Side-chain requirements of a minibinder directed at ribosomal protein bL9

A tryptophan, the only one in the target sequence, lay on a strand near the end of the chain, at a site formed largely by strands and loops. The target was the large ribosomal subunit protein bL9 from an unclassified Candidatus Omnitrophota bacterium, and the binder was a minibinder of 68 residues. Every structure and every effect on binding described here was predicted by computation rather than measured.

Target sequence: MEIILLKDIENLGQEGQTVKVEDGYARNFLIPKKMAVLYTAGAVKVIEAKRRKAALKAEKEKNAAQELAKTISQLSLTIPVEAGVNDTLFGSVTADTIFNALQQEGIHIDKRNISIDEPIRKLGIYTVEVKLYPEVKENLKVWVVKK

Starting binder sequence: SEEVKEVAEFFEIALKRGMTEKQLEALLRILERMNRNSKGFSKKERKEIRMMIIMTKMMLRRMERAAQ

Here is the predicted structure of the unmutated complex.
């Protein structure tokens, strides 16, 4: 029986691939669980249209993330803080602090995608990695300066 | 070392795009800290750190004069 896969299936194939399998396997497992559909010319057209639409959306999202990465690579984010003796902060600079500073620059990045190993507790300069999209990462230059 | 390379990137930003007095002060603080704790750096790296300190101080002095 020829079927079209609706998702990646280990040892069988990738989403959208037409594969030939035993009839019982298709009829009693793959098709009822919505993991595949019977091969027809109409089904191919619908699945290919959905895949093209999803691929265009993913490409658009990735291109937007790459443009944002260029903006971030050229940004010098300045965070004024209160500090005491030996340049030690009274508080700390966290992912939330960086998120808020970026938002003031008109840039929105999910706090979870701002990588800080440990809270920043001293004045100085820091490179902070931000994840903008799967496989799209950039380094943000952060200046922690005295208010 | 990775630490010297990272600081050199910030120093290049200061040279090429101009920085605020507070940004230059932050850069100077980290450079002076690295100079004081230079045991893990090569002779070449220590020389680079000292040169960056001198240049950062010169940039700060120019900014202070320009603000008067």
């Amino acid at each position: 029986m020829e079927i079209i896969l609706l998702k990646d299936i280990e040892n069988l194939g990738q989403e959208g691939q037409t594969v030939k399998v035993e009839d019982g396997y298709a009829r009693n497992f793959l098709i009822p669980k919505k993991m595949a559909v019977l091969y027809t010319a109409g089904a191919v057209k619908v699945i290919e249209a959905k895949r093209r639409k999803a691929a265009l959306k993913a490409e658009k999202e990735k291109n937007a993330a790459q443009e944002l990465a260029k903006t971030i690579s050229q940004l010098s984010l300045t965070i004024p803080v209160e500090a005491g003796v030996n340049d030690t902060l009274f508080g700390s600079v966290t992912a939330d602090t960086i998120f808020n500073a970026l938002q003031q620059e008109g840039i929105h990045i999910d706090k979870r995608n701002i990588s800080i190993d440990e809270p920043i507790r001293k004045l100085g300069i820091y490179t902070v990695e931000v994840k903008l999209y799967p496989e799209v990462k950039e380094n943000l230059k952060v200046w922690v300066v005295k208010k | 070392s990775e630490e010297v390379k990272e600081v050199a990137e910030f120093f290049e930003i200061a040279l090429k795009r101009g920085m605020t007095e507070k940004q230059l002060e932050a850069l100077l603080r980290i450079l002076e800290r690295m100079n004081r704790n230079s045991k893990g750096f090569s002779k070449k790296e220590r020389k680079e750190i000292r040169m960056m300190i001198i240049m950062t101080k010169m940039m700060l002095r120019r900014m202070e004069r320009a603000a008067q």

In the starting model, two binder helices and the loop between them met the target around this tryptophan, Trp143. Binder residues Phe10, Met19 and Gln23 rested against it, while Glu9 paired with target Lys141, and Arg29 and Arg33 with target Asp87. Each variant was made from the best design available at that point, called the template.

(1) The predicted outcome of Ile13Asn/Met19Leu for engagement of the target was a loss. In the template, Ile13 on the first helix lay against target Lys141, and Met19 in the loop against target Trp143. The variant could not be placed with confidence, so its contacts were unknown. A polar asparagine may have been a poor partner for the hydrocarbon stem of the lysine, although its effect could not be separated from that of the loop edit.

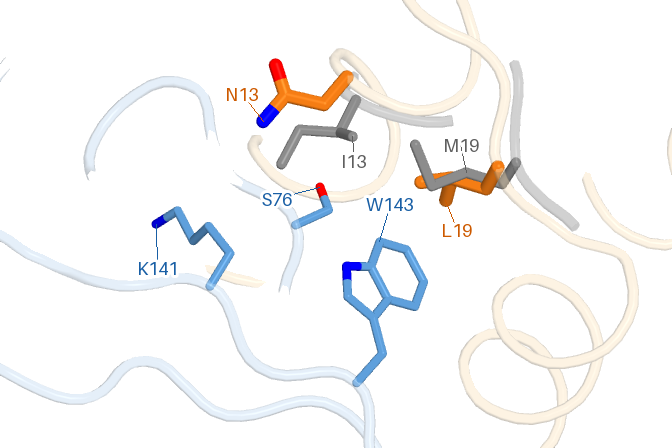
Ile13Asn/Met19Leu laid onto the template's pose near target Lys141 and Trp143, with old side chains in gray, new ones in orange and target residues in blue. The close-ups each come from a single predicted structure, whose polar contacts are dashed; a bond that most other predictions lack is treated as absent in the text.

(2) Computed affinity following Glu6Thr/Phe10His turned out lower. Glu6 on the first helix had formed hydrogen bonds to the backbone and side chain of target Thr127, and Phe10, one turn along, had nestled among target Ile125, Tyr126, Lys141 and Trp143. No reliable arrangement emerged for the variant. Threonine has less reach than glutamate and histidine is more polar than phenylalanine, so either could have weakened this stretch of the interface.

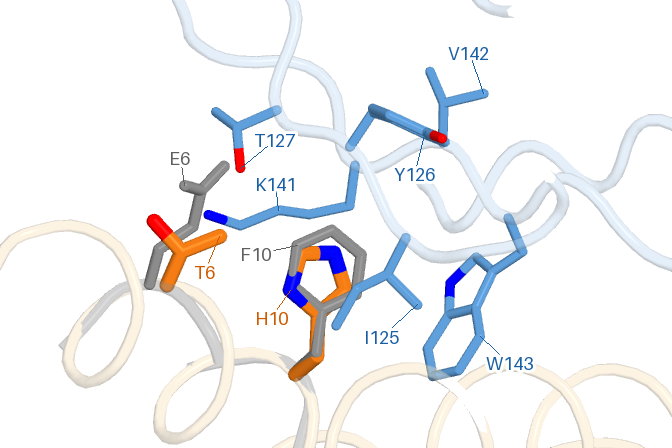
Glu6Thr/Phe10His laid onto the template's pose, with target Ile125, Tyr126, Thr127 and Trp143.

(3) Against the target, the Glu6Ile/Gln23Met form was predicted to perform worse than the template. Gln23 on the second helix had touched target Trp143 and hydrogen-bonded to target Thr78, much as Glu6 did to target Thr127. Neither nonpolar replacement could be expected to keep those bonds, which offered a plausible explanation, though the variant's position was too uncertain to confirm it.

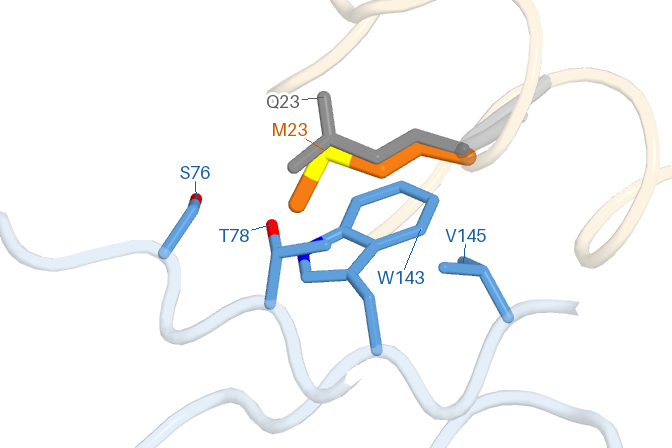
Gln23Met laid onto the template's pose, with target Thr78 and Trp143.

(4) After Lys22Ala/Ala26Val, the binder was predicted to hold the target far more tightly than the template did. On the second helix, Ala26 had only grazed target Val144 and Val145, whereas valine settled against Gly124 and Val145. Ala22 kept the lysine's contact with target Val145 but gave up its hydrogen bond to the backbone of Lys146, and the salt bridge from binder Glu9 to target Lys141 also disappeared. Better nonpolar filling at position 26 may have outweighed these polar losses, although neither edit was tested alone. Both were carried forward.

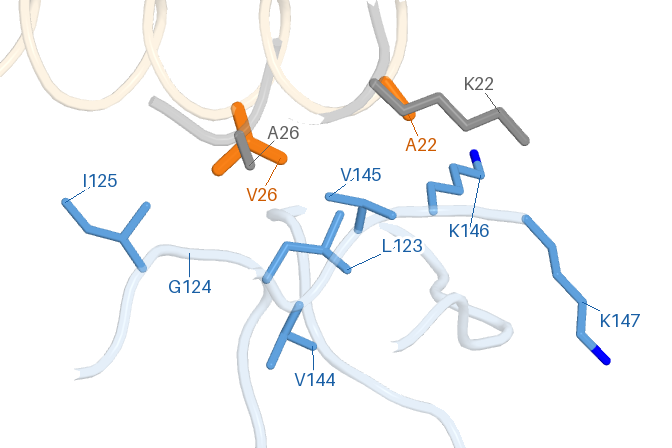
Lys22Ala/Ala26Val, with target Gly124, Val144, Val145 and Lys146.

(5) Ala22Ser/Leu27Arg was evaluated for its effect on binding, and the prediction was strongly unfavorable. Both positions on the second helix had made nonpolar contacts, Ala22 with target Val145 and Leu27 with target Trp143, and the variant had no dependable placement. Burying a hydroxyl group or a long, charged side chain there would probably have cost interactions with water that these partners could not repay.

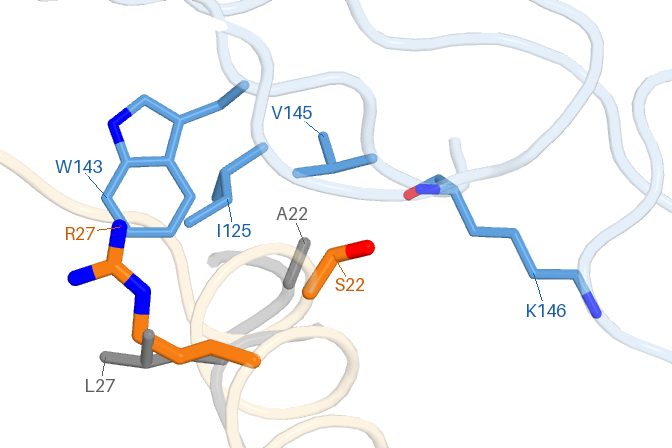
Ala22Ser/Leu27Arg laid onto the template's pose, with target Trp143 and Val145.

(6) The modelled outcome of Ile30Val for engagement of the target was an improvement. This second-helix residue lay against target Gly124 and Ile125 both before and after the edit, while binder Val26 gained a contact with target Leu123. Removing a single carbon may have let the helix sit closer without sacrificing a branched, nonpolar surface. The variant became the template.

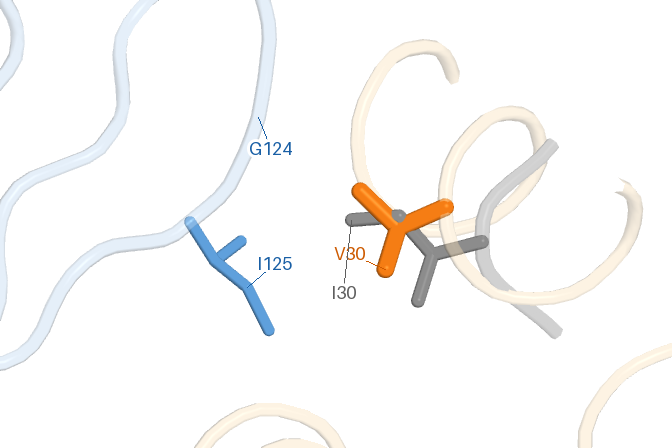
Ile30Val, with target Gly124 and Ile125.

(7) Predicted affinity following Arg17Lys was essentially unchanged. From the first helix, lysine donated a hydrogen bond to the backbone of target Gln74, just as arginine had. Either long, positively charged donor apparently served, and the template kept its arginine.

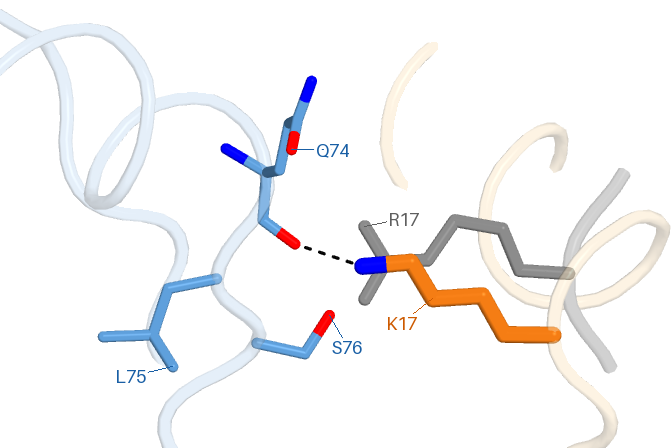
Arg17Lys, with target Gln74, Leu75 and Ser76.

(8) The Phe10Tyr/Met19Tyr form performed on a par with the template in predicted binding. Tyr10 preserved the ring's contacts with target Ile125, Lys141 and Trp143, and added hydrogen bonds to the backbones of Tyr126, Thr127 and Val142 and to the side chain of Thr127. Tyr19, however, lost the methionine's contact with target Trp143 and found no lasting substitute. A gain and a loss may have cancelled, or the new bonds may merely have replaced bonds to water. Neither edit was retained.

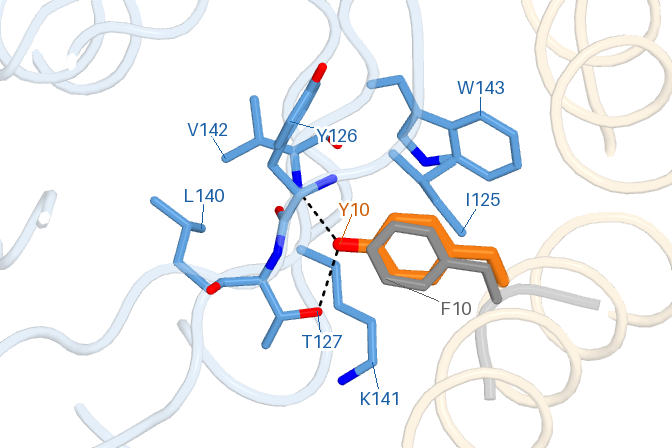
Phe10Tyr, with target Ile125, Tyr126, Thr127, Val142 and Trp143.

(9) After Arg17Val/Val26Phe, the binder was expected to hold the target far more loosely than the template did. Val26 had been surrounded by target Leu123, Gly124, Trp143 and Val145, a space that may have been too small for a phenyl ring. Valine at position 17 also lacked a side-chain donor for the backbone of target Gln74. The modelled complex was unreliable, and the loss could not be divided between the two edits.

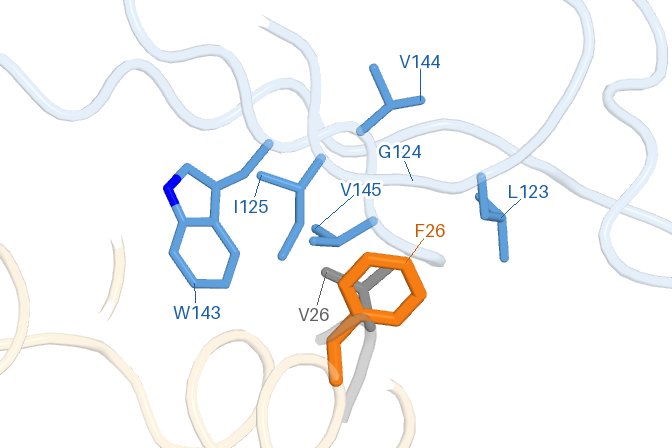
Val26Phe, with target Leu123, Gly124, Trp143 and Val145.

(10) When Val7Ile/Arg33Lys was assessed for binding, the computed verdict was unfavorable. Position 7 on the first helix touched target Ile125 with either side chain. On the second helix, Arg33 had formed a salt bridge with target Asp87, whereas lysine made no persistent contact. The contacts thus suggested that lysine's shorter reach mattered despite its conserved charge, though a cost from the bulkier Ile7 was not excluded.

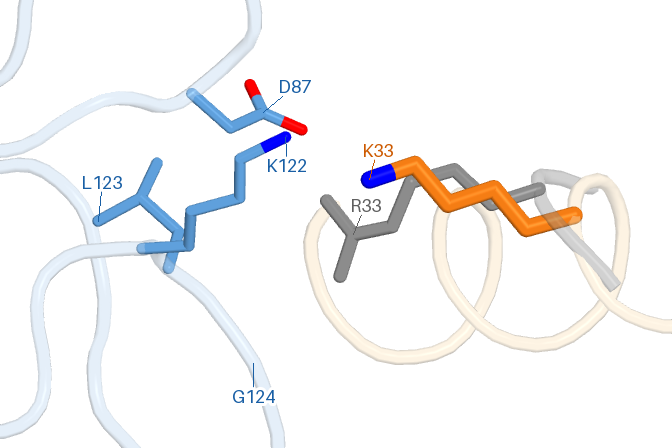
Arg33Lys, with target Asp87 and Lys122.

(11) The predicted outcome of Val26Gln was a large loss of engagement. Valine had fitted among target Leu123, Gly124, Trp143 and Val145, and with glutamine the binder could no longer be confidently positioned. As a single edit, this showed that position 26 mattered in its own right. The longer side chain and its polar amide were presumably ill suited to a confined, mostly nonpolar site.

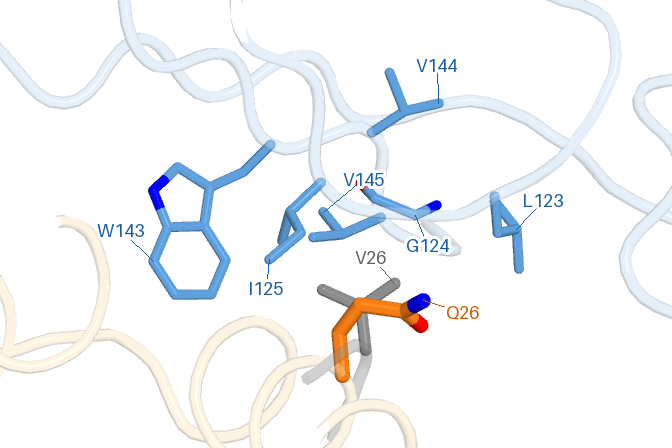
Val26Gln, with target Leu123, Gly124, Trp143 and Val145.

(12) Modelled affinity following Leu27Ala/Arg29Phe stayed about the same. Ala27 still reached target Trp143, and Phe29, also on the second helix, leaned on target Asp87 without the arginine's salt bridge. Elsewhere, binder Phe10, Ile13 and Ala14 gained contacts with target Val142, Gln74 and Trp143 respectively, while Glu6 lost its bond to the backbone of target Thr127 and Val30 parted from target Ile125. The binder seemed to have shifted, trading some contacts for others. The template was kept.

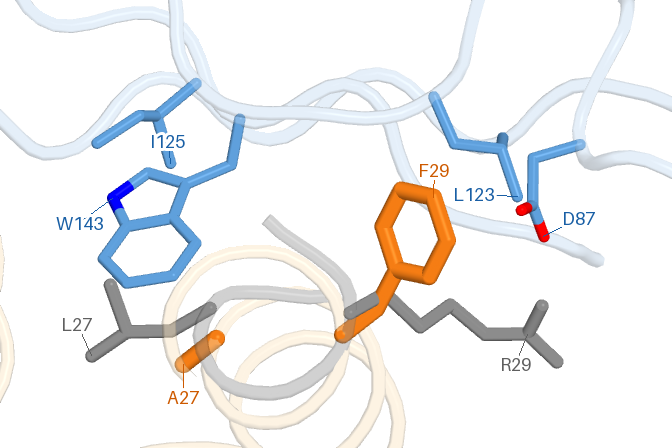
Leu27Ala/Arg29Phe, with target Asp87 and Trp143.

(13) Against the target, the Val7Asn/Ile13Val form was predicted to fare far worse than the template. Val7 and Ile13 had flanked Phe10 on the first helix, touching target Ile125 and Lys141 respectively, but no trustworthy contacts could be assigned to their replacements. An amide facing the target's isoleucine, a shorter side chain facing its lysine, or both may have eroded the nonpolar face of this helix.

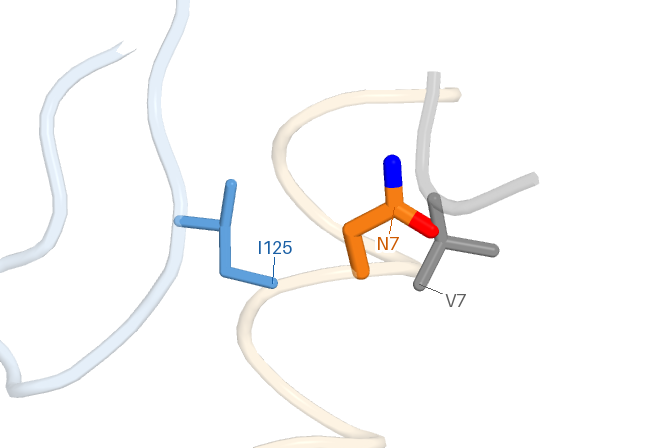
Val7Asn, with target Ile125.

(14) After Glu6Gln, the modelled binder held the target about as tightly as the template did. Glutamine kept the hydrogen bond to the side chain of target Thr127 and lost the one to its backbone. Neither the negative charge nor the second bond therefore appeared essential. The edit was not carried forward.

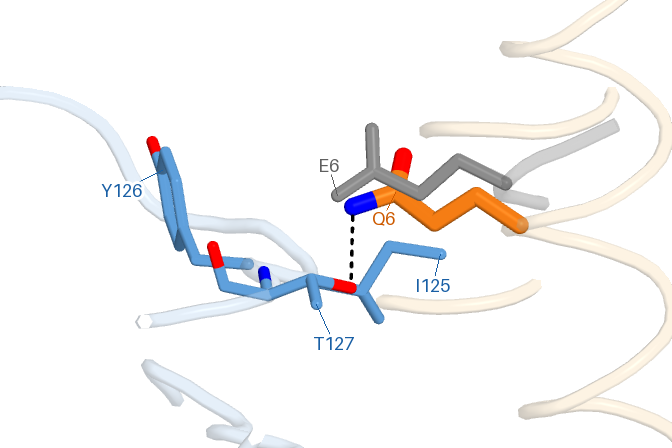
Glu6Gln, with target Ile125, Tyr126 and Thr127.

(15) Ile13Leu/Met19Phe was evaluated for its effect on binding, and the prediction was favorable. Leu13 kept the contact with target Lys141 and extended to Gln74, whereas Phe19 only brushed target Trp143, on which methionine had rested. Binder Phe10 gained a contact with target Val142, and Ala14 one with target Trp143. Leucine, which branches farther from the backbone, may have seated the first helix better. That remained an inference, because the edits came together and similar contacts had appeared in variant 12 without a net gain. Both edits entered the template.

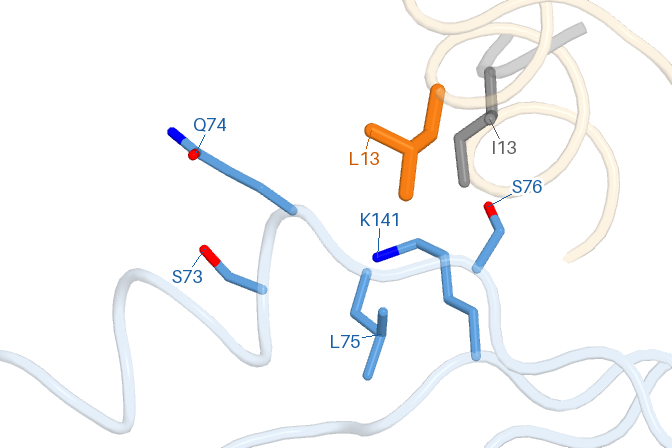
Ile13Leu, with target Gln74 and Lys141.

(16) For engagement of the target, the computed outcome of Leu27Val/Arg29Lys was a large loss. Leu27 had rested on target Trp143, and Arg29 had both lain against target Asp87 and formed a salt bridge with it. The variant's placement was uncertain, and the old contacts did not explain the result, since alanine and phenylalanine had been tolerated at these positions in variant 12. One possibility was that valine, which branches next to the backbone, suited the helix or the adjacent tryptophan poorly.

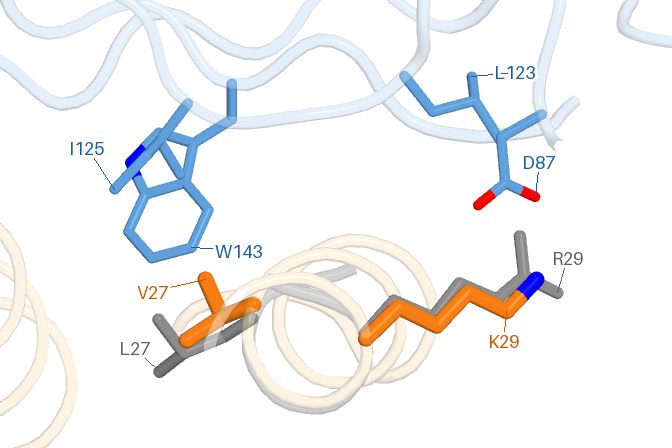
Leu27Val/Arg29Lys laid onto the template's pose, with target Asp87 and Trp143.

(17) Predicted affinity following Phe10His/Arg17Lys turned out much lower. Phe10 had contacted target Ile125, Tyr126, Lys141, Val142 and Trp143, and Arg17 the backbone of target Gln74, but the variant yielded no convincing complex. Because Arg17Lys alone had been neutral in an earlier template, the smaller and more polar ring at position 10 was the likelier cause.

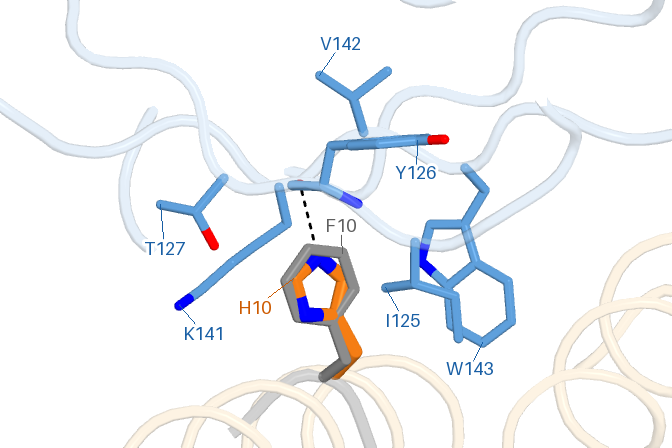
Phe10His, with target Ile125, Tyr126, Lys141, Val142 and Trp143.

(18) The Phe10Gln/Val30Ile form performed far worse than the template in computed binding. Glutamine removed the aromatic ring that had lain between target Ile125 and Trp143, and isoleucine, also next to target Ile125, reversed the favorable edit of variant 6. Both changes probably contributed, although the model was too doubtful to show what either new side chain touched.

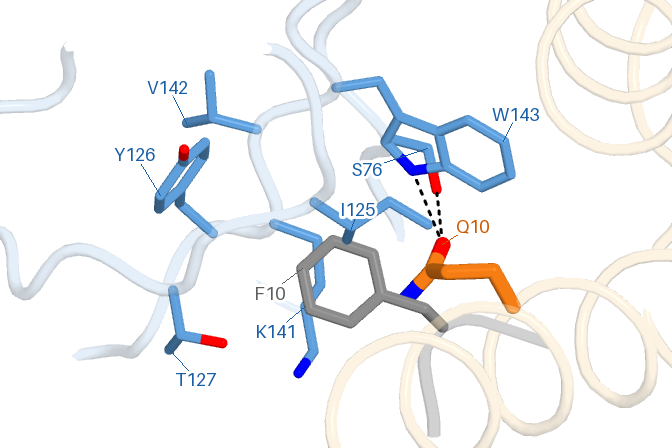
Phe10Gln, with target Ile125, Tyr126, Lys141 and Trp143.

(19) After Glu9Asp/Phe10His, the binder was predicted to hold the target far more loosely than the template did. Position 9 on the first helix only skimmed target Lys141 with either acid. His10 stayed among target Ile125, Tyr126, Lys141 and Trp143 and even hydrogen-bonded to the backbone of Tyr126, but the contact with Val142 was gone, and binder Val7 no longer met target Ile125. The new bond apparently did not make up for poorer nonpolar packing. Every variant containing His10 had lost ground, though each also carried a second edit.

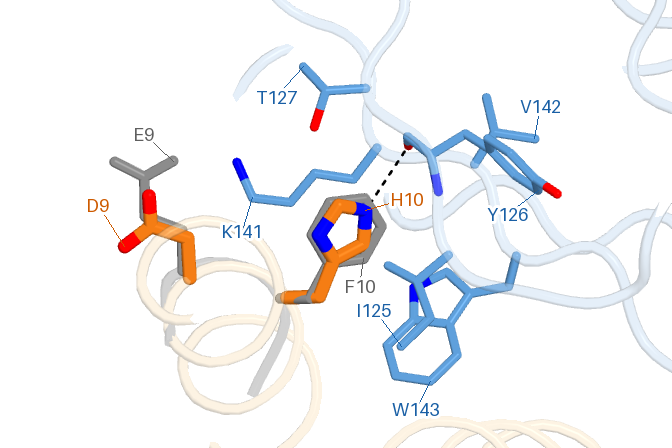
Glu9Asp/Phe10His, with target Ile125, Tyr126, Lys141 and Trp143.

The best design overall was variant 15, which carried Ile13Leu/Met19Phe/Lys22Ala/Ala26Val/Ile30Val relative to the start. It was predicted to bind far better than the starting design, and its interface was modelled with confidence.

Final binder sequence: SEEVKEVAEFFELALKRGFTEAQLEVLLRVLERMNRNSKGFSKKERKEIRMMIIMTKMMLRRMERAAQ

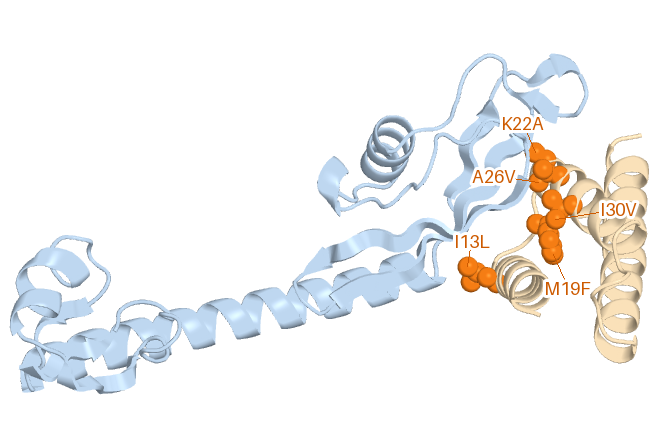
The final complex, with the target in pale blue, the binder in pale orange and the side chains that differ from the start as orange spheres.

Taken together, the predictions favored a closely fitted nonpolar face over target Ile125, Trp143 and Val145, centered on binder positions 10 and 26. Position 10 was best served by a large aromatic ring, phenylalanine or possibly tyrosine, and position 26 by a compact valine. Valine was also preferred to isoleucine at position 30. Around this core, the favored design placed Val7 against target Ile125, Leu13 against target Gln74 and Lys141, Ala14 and Leu27 against target Trp143, and Ala22 against target Val145. Phe19 was part of that design but made little direct contact.

At the rim, the predictions favored keeping hydrogen-bonding side chains: glutamate or glutamine at position 6 for target Thr127, arginine or lysine at position 17 for the backbone of target Gln74, and glutamine at position 23 for target Thr78. The case for salt bridges to target Asp87 was weaker. Arg29 was replaced in one pairing without net cost, and Arg33 ended near the like charge of target Lys122, although variants with lysine at either position fared worse. The changes to avoid, on evidence drawn mostly from paired edits, were histidine or glutamine at position 10, polar or bulky side chains at position 26, valine at position 27, and polar or charged replacements along the nonpolar face at positions 7, 13 and 27.